# Fitting a minibinder to a DUF5615 domain

How can a small helical protein settle against a surface that mixes charged side chains, greasy ones and exposed backbone? Covering a hydrophobic patch releases water, but covering a polar group carries a cost unless a new partner replaces that water. This is the problem posed by a largely loop-built site on a DUF5615 domain-containing protein from Pseudonocardiales. All structures and binding outcomes here come from computer prediction, not from experiment.

Target sequence: MTASLLLDEMFPHTLADTLRDKGHDVTAVLAMVELVGRDDATVLDAARAAGRCLVTENVRDFALLARYTRHAGILFVAARRWPKTRAALPRLANALHETVAAGRLPGPDDRRWLT

Starting binder, 76 residues: SLPEVYQGAIAVLYEGPELARAFAEALVAEARRTGEPPSEIARRVIKRLKRRMPVKRERLDRVLESALAELRRLGQ

Predicted structure:
């Protein structure tokens, strides 16, 4: 099973590359001139319009925005649980891959935590 | 480009200060495009990341310090 994801700006670009190597359709805010530096509402709407689940560590802002805005799903990543150092990044990439493979990615207007 | 500047900041943050030269080079390239000093771009990007990321602000201060040191070595 594969998925369409948008990685928020705090994720290293190599995470997107790794997920693409696992067969997922992944874009990143850091690779998109039209999204880098833009507000949360713009980023969430771009993810919705493209049918992409947003992956983010910015829980407070997106949880608040999601109460009032339709979206294609939000997957929250707890920064304390999922370090993004070079040594730790493969574990994060595998957790994301397994979440998709198990059919546990959030659907439209739904939100979940990466576990 | 601005994406490359953000990518450079994130790389220094998570992979270490040895990547500060690449971050500084991205800052110089963006500065040439916009006409803004590379140090001002660095400060603005780091300020935004401090607001959005759940990391200790001191870590992002160190990223900025590393970039400014590399900019001085590049004559910027």
């Amino acid at each position: 099973m594969t998925a369409s994801l948008l990685l928020d700006e705090m994720f290293p670009h190599t995470l997107a590359d790794t997920l693409r190597d696992k067969g997922h359709d992944v874009t990143a805010v850091l690779a998109m001139v039209e999204l880098v530096g833009r507000d949360d509402a713009t980023v969430l709407d771009a993810a919705r319009a493209a049918g992409r689940c947003l992956v983010t560590e910015n829980v407070r802002d997106f949880a608040l925005l999601a109460r009032y805005t339709r979206h294609a799903g939000i997957l929250f990543v707890a920064a304390r649980r999922w370090p993004k150092t070079r040594a730790a990044l493969p574990r994060l990439a595998n957790a994301l891959h397994e979440t998709v493979a198990a059919g546990r990615l959030p659907g439209p207007d739904d939100r979940r935590w990466l576990t | 480009s601005l994406p490359e500047v953000y990518q450079g900041a994130i790389a220094v943050l998570y992979e270490g200060p040895e990547l500060a030269r690449a971050f500084a080079e991205a800052l110089v390239a963006e500065a040439r495009r916009t006409g803004e000093p590379p140090s001002e771009i660095a400060r603005r990007v780091i300020k935004r990341l401090k607001r959005r990321m759940p990391v200790k602000r001191e870590r992002l201060d160190r990223v900025l310090e590393s970039a400014l040191a590399e900019l001085r070595r590049l004559g910027q």

In the starting model, the binder's first helix lies along target residues that include P12, L30 and V36. Its third helix and the following loop face the region around target E9, D40 and E57. Each step alters the parent, meaning the best design so far, and is compared with it. Changes always refer to binder residues.

## R52→L

Would you keep the R52→L variant or drop it? Drop it, since predicted binding suffers badly.

In the parent, R52 reaches from the third helix to form salt bridges with target D8, E9 and D40. With leucine there, the model cannot place the binder reliably. The likely reason is that this acidic cluster needs a positive partner, and leucine offers neither charge nor hydrogen bonds.

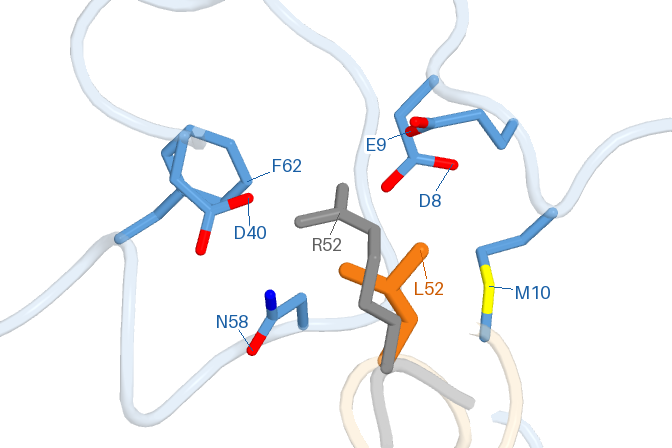
R52→L beside target D8, E9 and D40, with the old side chain in gray, the new one in orange and target residues in blue. Dashes in these pictures mark polar contacts in a single prediction; the text counts only contacts that most of the models share.

## Q7→L

Should Q7→L be considered a gain-of-binding variant? No, it is predicted to lose binding.

Q7, in the first helix, rests against target H13 and L30 and hydrogen-bonds to the L30 backbone. The leucine variant has no dependable docked arrangement, so its contacts cannot be read. A purely greasy side chain may be a poor neighbor for that exposed backbone.

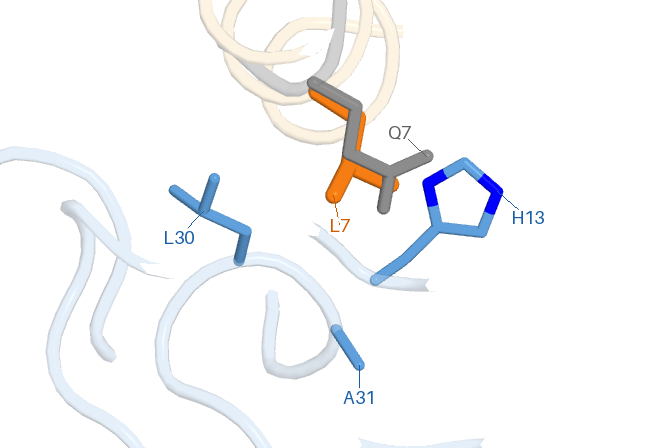
Q7→L near target H13, L30 and A31.

## L49→F

Is the L49→F variant best tagged better, worse or a tie? Better, by a wide predicted margin, and it becomes the parent.

Both leucine and phenylalanine at this third-helix position only graze target E9. Binder R52 also loses its close packing with E9, though not its salt bridges. The contacts do not explain the gain.

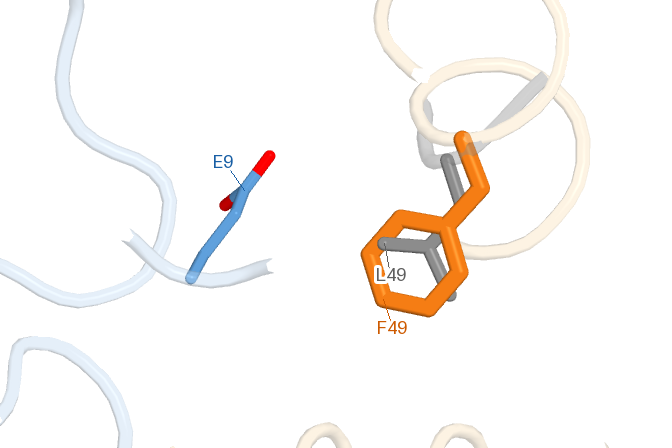
L49→F next to target E9.

## P3→S

Does P3→S strengthen or weaken the complex with the target? It does neither appreciably in the model, so proline stays.

Near the start of the first helix, P3 sits against target V33 and V36. Serine gives up those contacts and hydrogen-bonds to the backbone of target L30, while binder Q7 loses its own bond to that backbone. The gains and losses may roughly cancel.

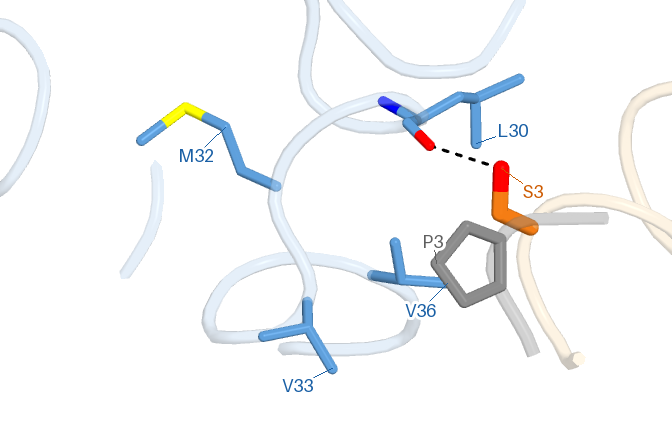
P3→S among target L30, V33 and V36.

## Y6→N

Gain, loss or no change from Y6→N? A large predicted loss, and the variant is discarded.

Y6 spreads from the first helix across target L30, V36 and G37. With asparagine, no trustworthy model of the complex emerges. A short polar amide probably cannot replace the broad ring that covers this hydrophobic patch.

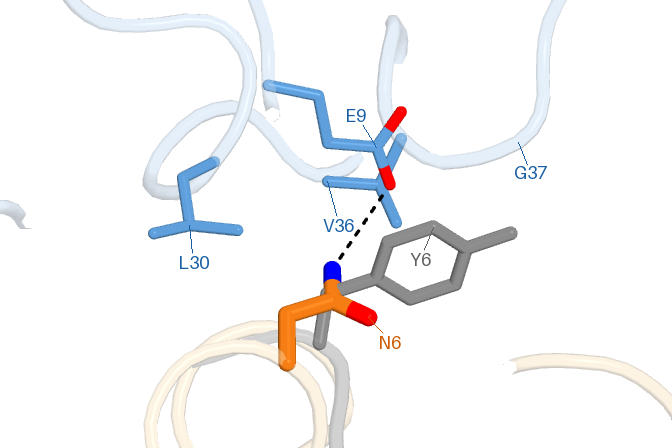
Y6→N facing target L30, V36 and G37.

## M53→E

Would you keep M53→E or drop it? Either way, predicted binding hardly shifts, and the parent stands.

M53, in the loop after the third helix, leans on target M10. Glutamate keeps that contact but brings its negative charge close to target E57, and binder P54 parts from target E57 and A79. New contacts elsewhere, including binder Y14 with target P12 and binder E15 with target R86, may compensate.

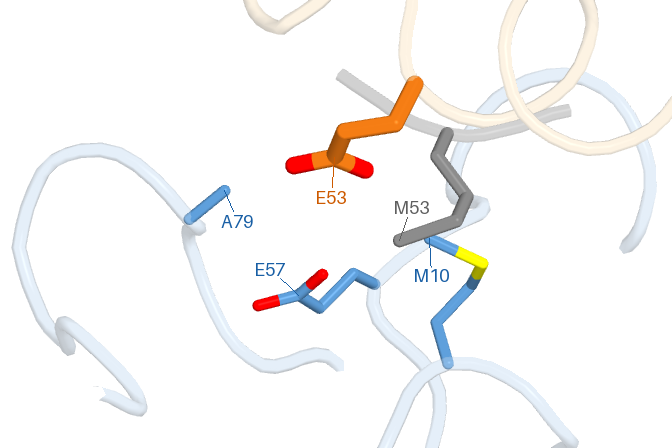
M53→E near target M10, E57 and A79.

## R48→M

Does R48→M count as a gain-of-binding variant? No, it loses a great deal of predicted binding.

From the third helix, R48 forms a salt bridge with target E9 and hydrogen-bonds to the backbone of target G37 and R38. Methionine lies against target M10 instead and makes none of these polar links. A new hydrophobic contact seems to be poor compensation for the charged, hydrogen-bonding tip of arginine.

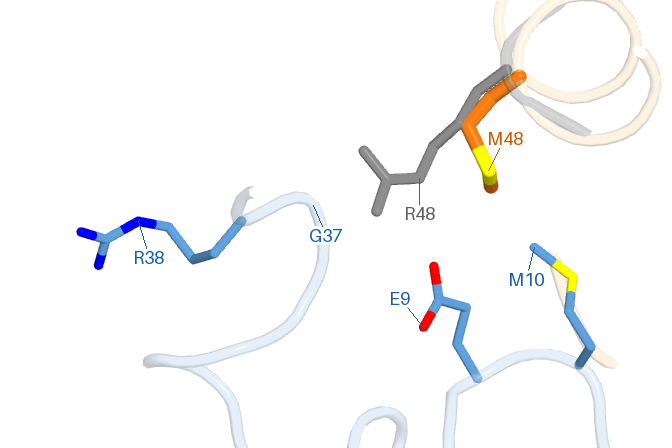
R48→M with target E9, M10, G37 and R38.

## G8→A/I10→M

Which tag fits G8→A/I10→M: better, worse or tie? Worse, according to the prediction, so neither change is kept.

Both positions lie in the first helix. Position 8 makes no lasting contact with the target before or after, and methionine at binder position 10 meets the same target residues as isoleucine: M10, P12 and L30. Binder Y6 loses touch with target G37. Flexible methionine may fit less snugly, but the cost cannot be assigned to either change alone.

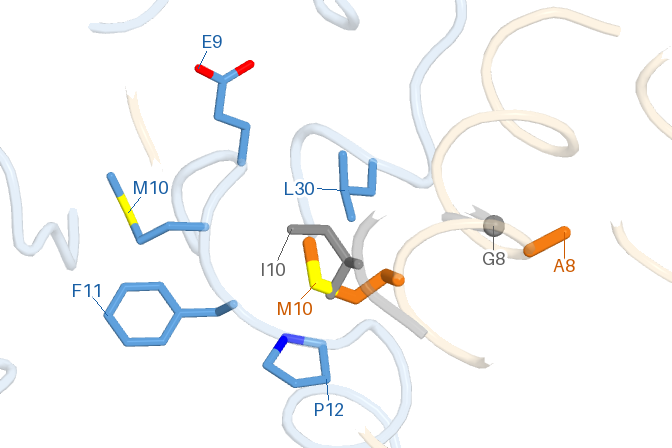
I10→M, made together with G8→A, near target M10, P12 and L30.

## Q7→T

Does Q7→T strengthen or weaken the complex? Neither, as modelled binding is about level, and glutamine remains.

Threonine only brushes target L30 and lacks glutamine's hydrogen bond to its backbone, so that bond appears dispensable. Given the earlier loss with leucine, the position may simply favor a polar side chain, although the two steps have different parents.

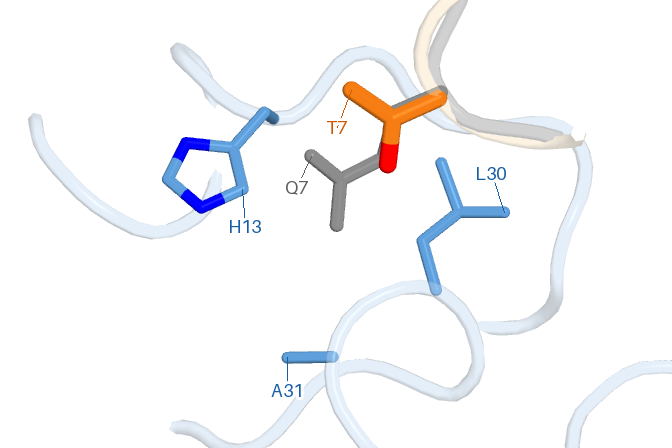
Q7→T beside target H13, L30 and A31.

## P3→Y

Gain, loss or no change from P3→Y? A steep loss is predicted, and the parent is retained.

Tyrosine lies against target L30 and A31, abandoning proline's contacts with target V33 and V36. Binder Q7 loses its hydrogen bond to target L30, and binder I10 loses contact with the same residue. Serine brings those losses too without harm, so the ring's bulk is the more plausible problem.

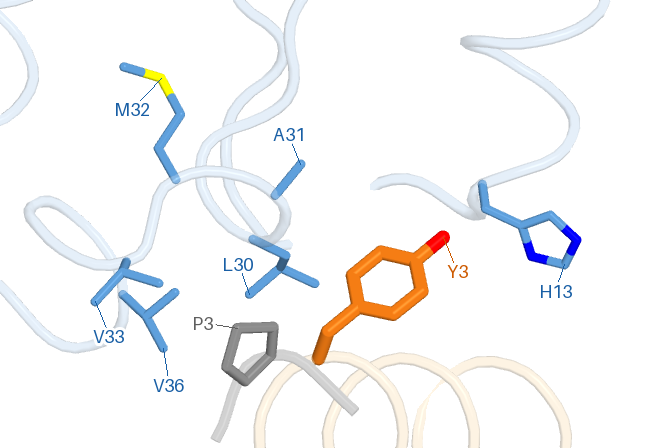
P3→Y near target L30, A31, V33 and V36.

## F49→L/R51→H

Would you keep or drop F49→L/R51→H? Drop it, because predicted binding falls sharply.

In the third helix, leucine skims target E9 just as phenylalanine does, while histidine loses the faint contact of R51 with target D61. Undoing the earlier gain at position 49 could account for the fall, but this step does not separate that from the effect of histidine.

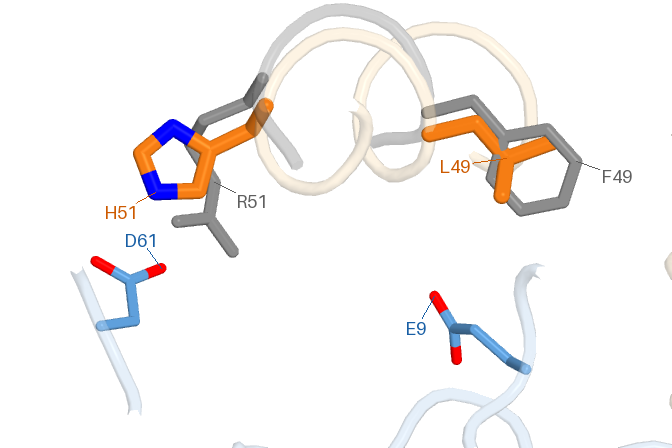
F49→L/R51→H with target E9 and D61.

## F49→Q

Should F49→Q be considered a gain of binding? No, it is about neutral in the prediction, and phenylalanine stays.

Glutamine has no persistent contact with the target, lacking even the ring's light touch on target E9. The tie suggests that the advantage of phenylalanine over leucine does not depend on an aromatic contact with the target.

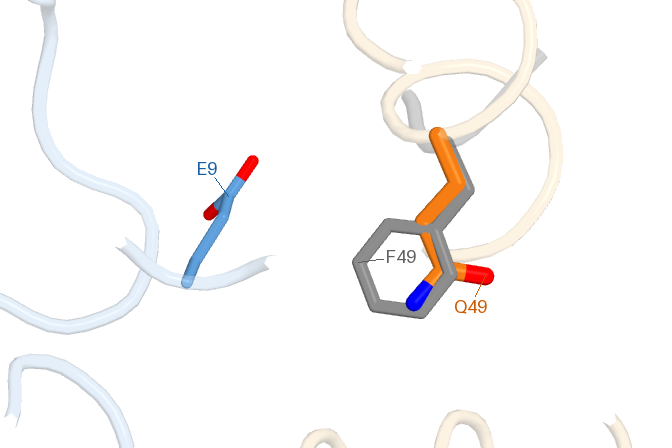
F49→Q beside target E9.

## R48→A

Better, worse or a tie for R48→A? Much worse in the model, so arginine is retained.

Alanine is too short to reach the target, and the salt bridge to target E9 and the backbone bonds to target G37 and R38 disappear. With both a long neutral side chain and a small one faring badly, arginine's polar end is probably what matters.

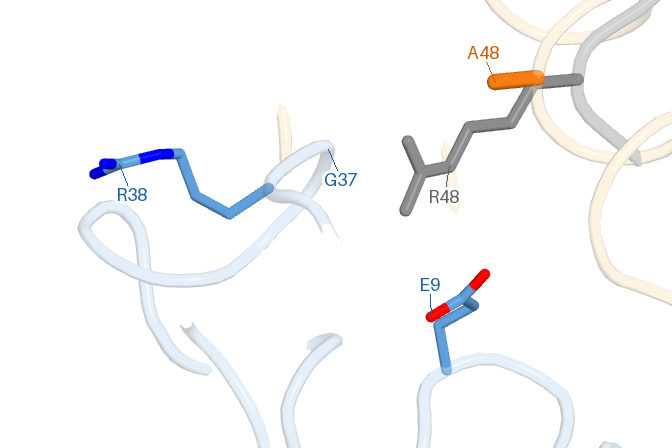
R48→A opposite target E9, G37 and R38.

## P3→L

Does P3→L strengthen or weaken the complex with the target? It is predicted to strengthen it, and this variant becomes the parent.

Leucine keeps proline's contacts with target V33 and V36 and extends across target L30, A31 and M32. It appears large enough to cover more of this hydrophobic loop, yet compact enough to stay against the valines that tyrosine leaves behind.

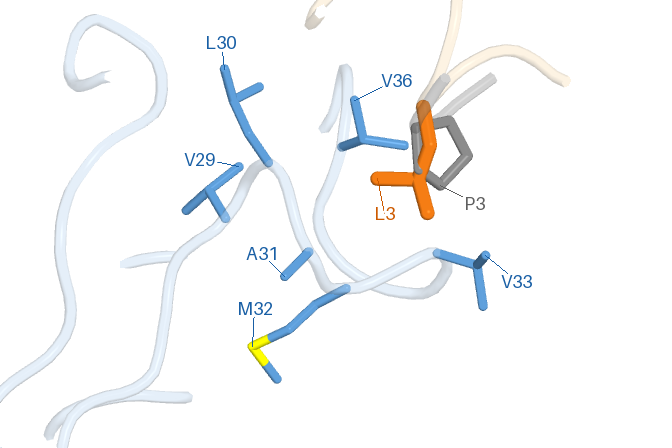
P3→L against target L30, A31, M32, V33 and V36.

## F49→H

Gain, loss or no change from F49→H? Essentially no predicted change, so the parent carries on.

Histidine, like phenylalanine, makes only glancing contact with target E9. Binder Y6 slips off target L30 and binder I10 off target M10, without evident cost. As with glutamine, a polar, largely uncharged residue seems acceptable here.

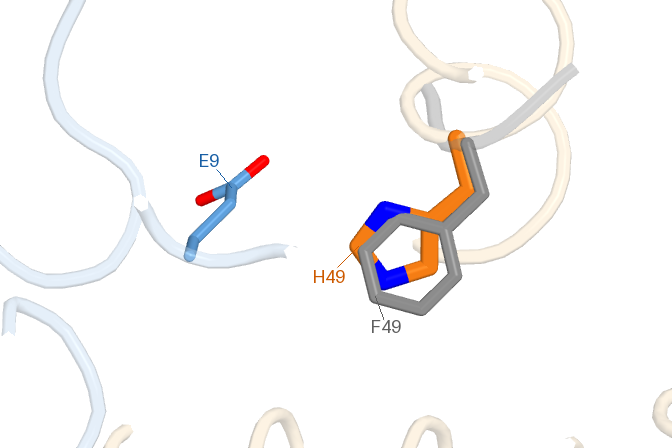
F49→H next to target E9.

## L3→V/A67→V

Would you keep L3→V/A67→V or drop it? Either way, expected binding stays about the same, and the parent is unchanged.

Valine at position 3 still meets target A31, V33 and V36 but no longer reaches L30 or M32. Position 67, in the fourth helix, has no regular target contact in either form. A smaller aliphatic residue may suffice at position 3, though the paired change could mask a difference.

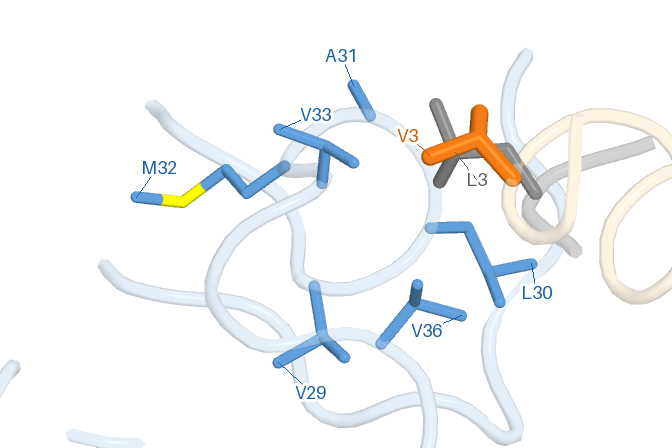
L3→V, from the L3→V/A67→V variant, near target A31, V33 and V36.

## F49→D

Is F49→D a gain-of-binding variant? No, it is predicted to lose binding heavily and is set aside.

Aspartate puts a negative charge near target E9, where phenylalanine is neutral. Binder R48 loses its hydrogen bond to target G37, and binder L2 and Y6 lose contact with target V36 and L30, respectively. Since glutamine and histidine are tolerated, charge repulsion is a likelier cause than polarity itself.

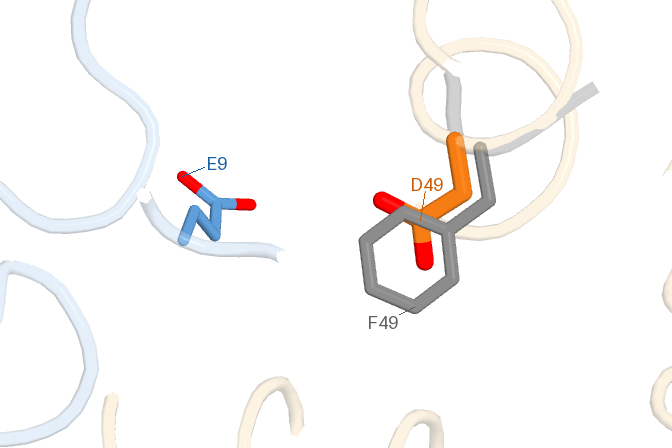
F49→D beside target E9.

## I46→V/K56→Y

How would you tag I46→V/K56→Y: better, worse or tie? Better in the prediction, and both changes are carried forward.

Position 46, in the third helix, makes no sustained target contact as either residue, and neither does the loop residue K56. Y56, however, hydrogen-bonds to target E57 and nestles against both E57 and K84. Binder L13 gains contact with target K84 and binder Y14 with target P12 and T85, while binder P54 leaves target E57 and A79. Tyrosine's ring and hydroxyl offer a plausible explanation, but neither change is tested alone.

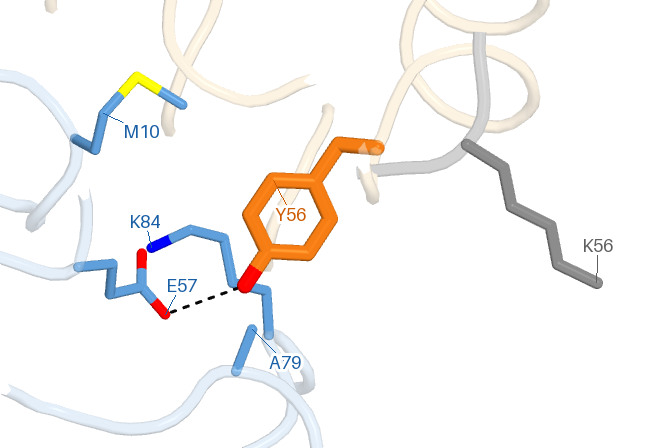
K56→Y, made together with I46→V, near target E57, A79 and K84.

## The resulting design

The best design overall combines P3→L, I46→V, L49→F and K56→Y. It is predicted to bind far better than the starting binder, with a confidently modelled interface.

Final sequence: SLLEVYQGAIAVLYEGPELARAFAEALVAEARRTGEPPSEIARRVVKRFKRRMPVYRERLDRVLESALAELRRLGQ

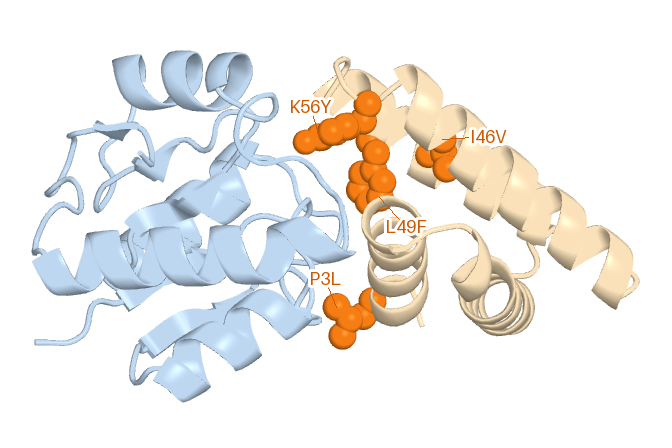
The final complex, with the target in pale blue, the binder in pale orange and side chains that differ from the start as orange spheres.

## What this target wants from a binder

The predictions favor arginines at binder positions 48 and 52, serving the acidic region around target E9 and D40 and the backbone of target G37 and R38. The neutral replacements tried there are very costly. At neighboring position 49, phenylalanine, glutamine and histidine fare similarly, while leucine does less well and aspartate should be avoided.

Along the first helix, they favor hydrophobic cover for the target surface spanning M10, P12 and L30 to V36. That means a medium aliphatic residue such as leucine at binder position 3, tyrosine at 6 and, more tentatively, isoleucine at 10. Avoid a bulky tyrosine at 3, a small polar asparagine at 6 and leucine at 7, where glutamine or threonine serves.

Tyrosine at binder position 56, against target E57 and K84, is favored in combination with valine at 46. The final model also places binder Y14 against target K84 and T85, and pairs binder E15 and E18 with target R86, although no step tests those binder positions directly.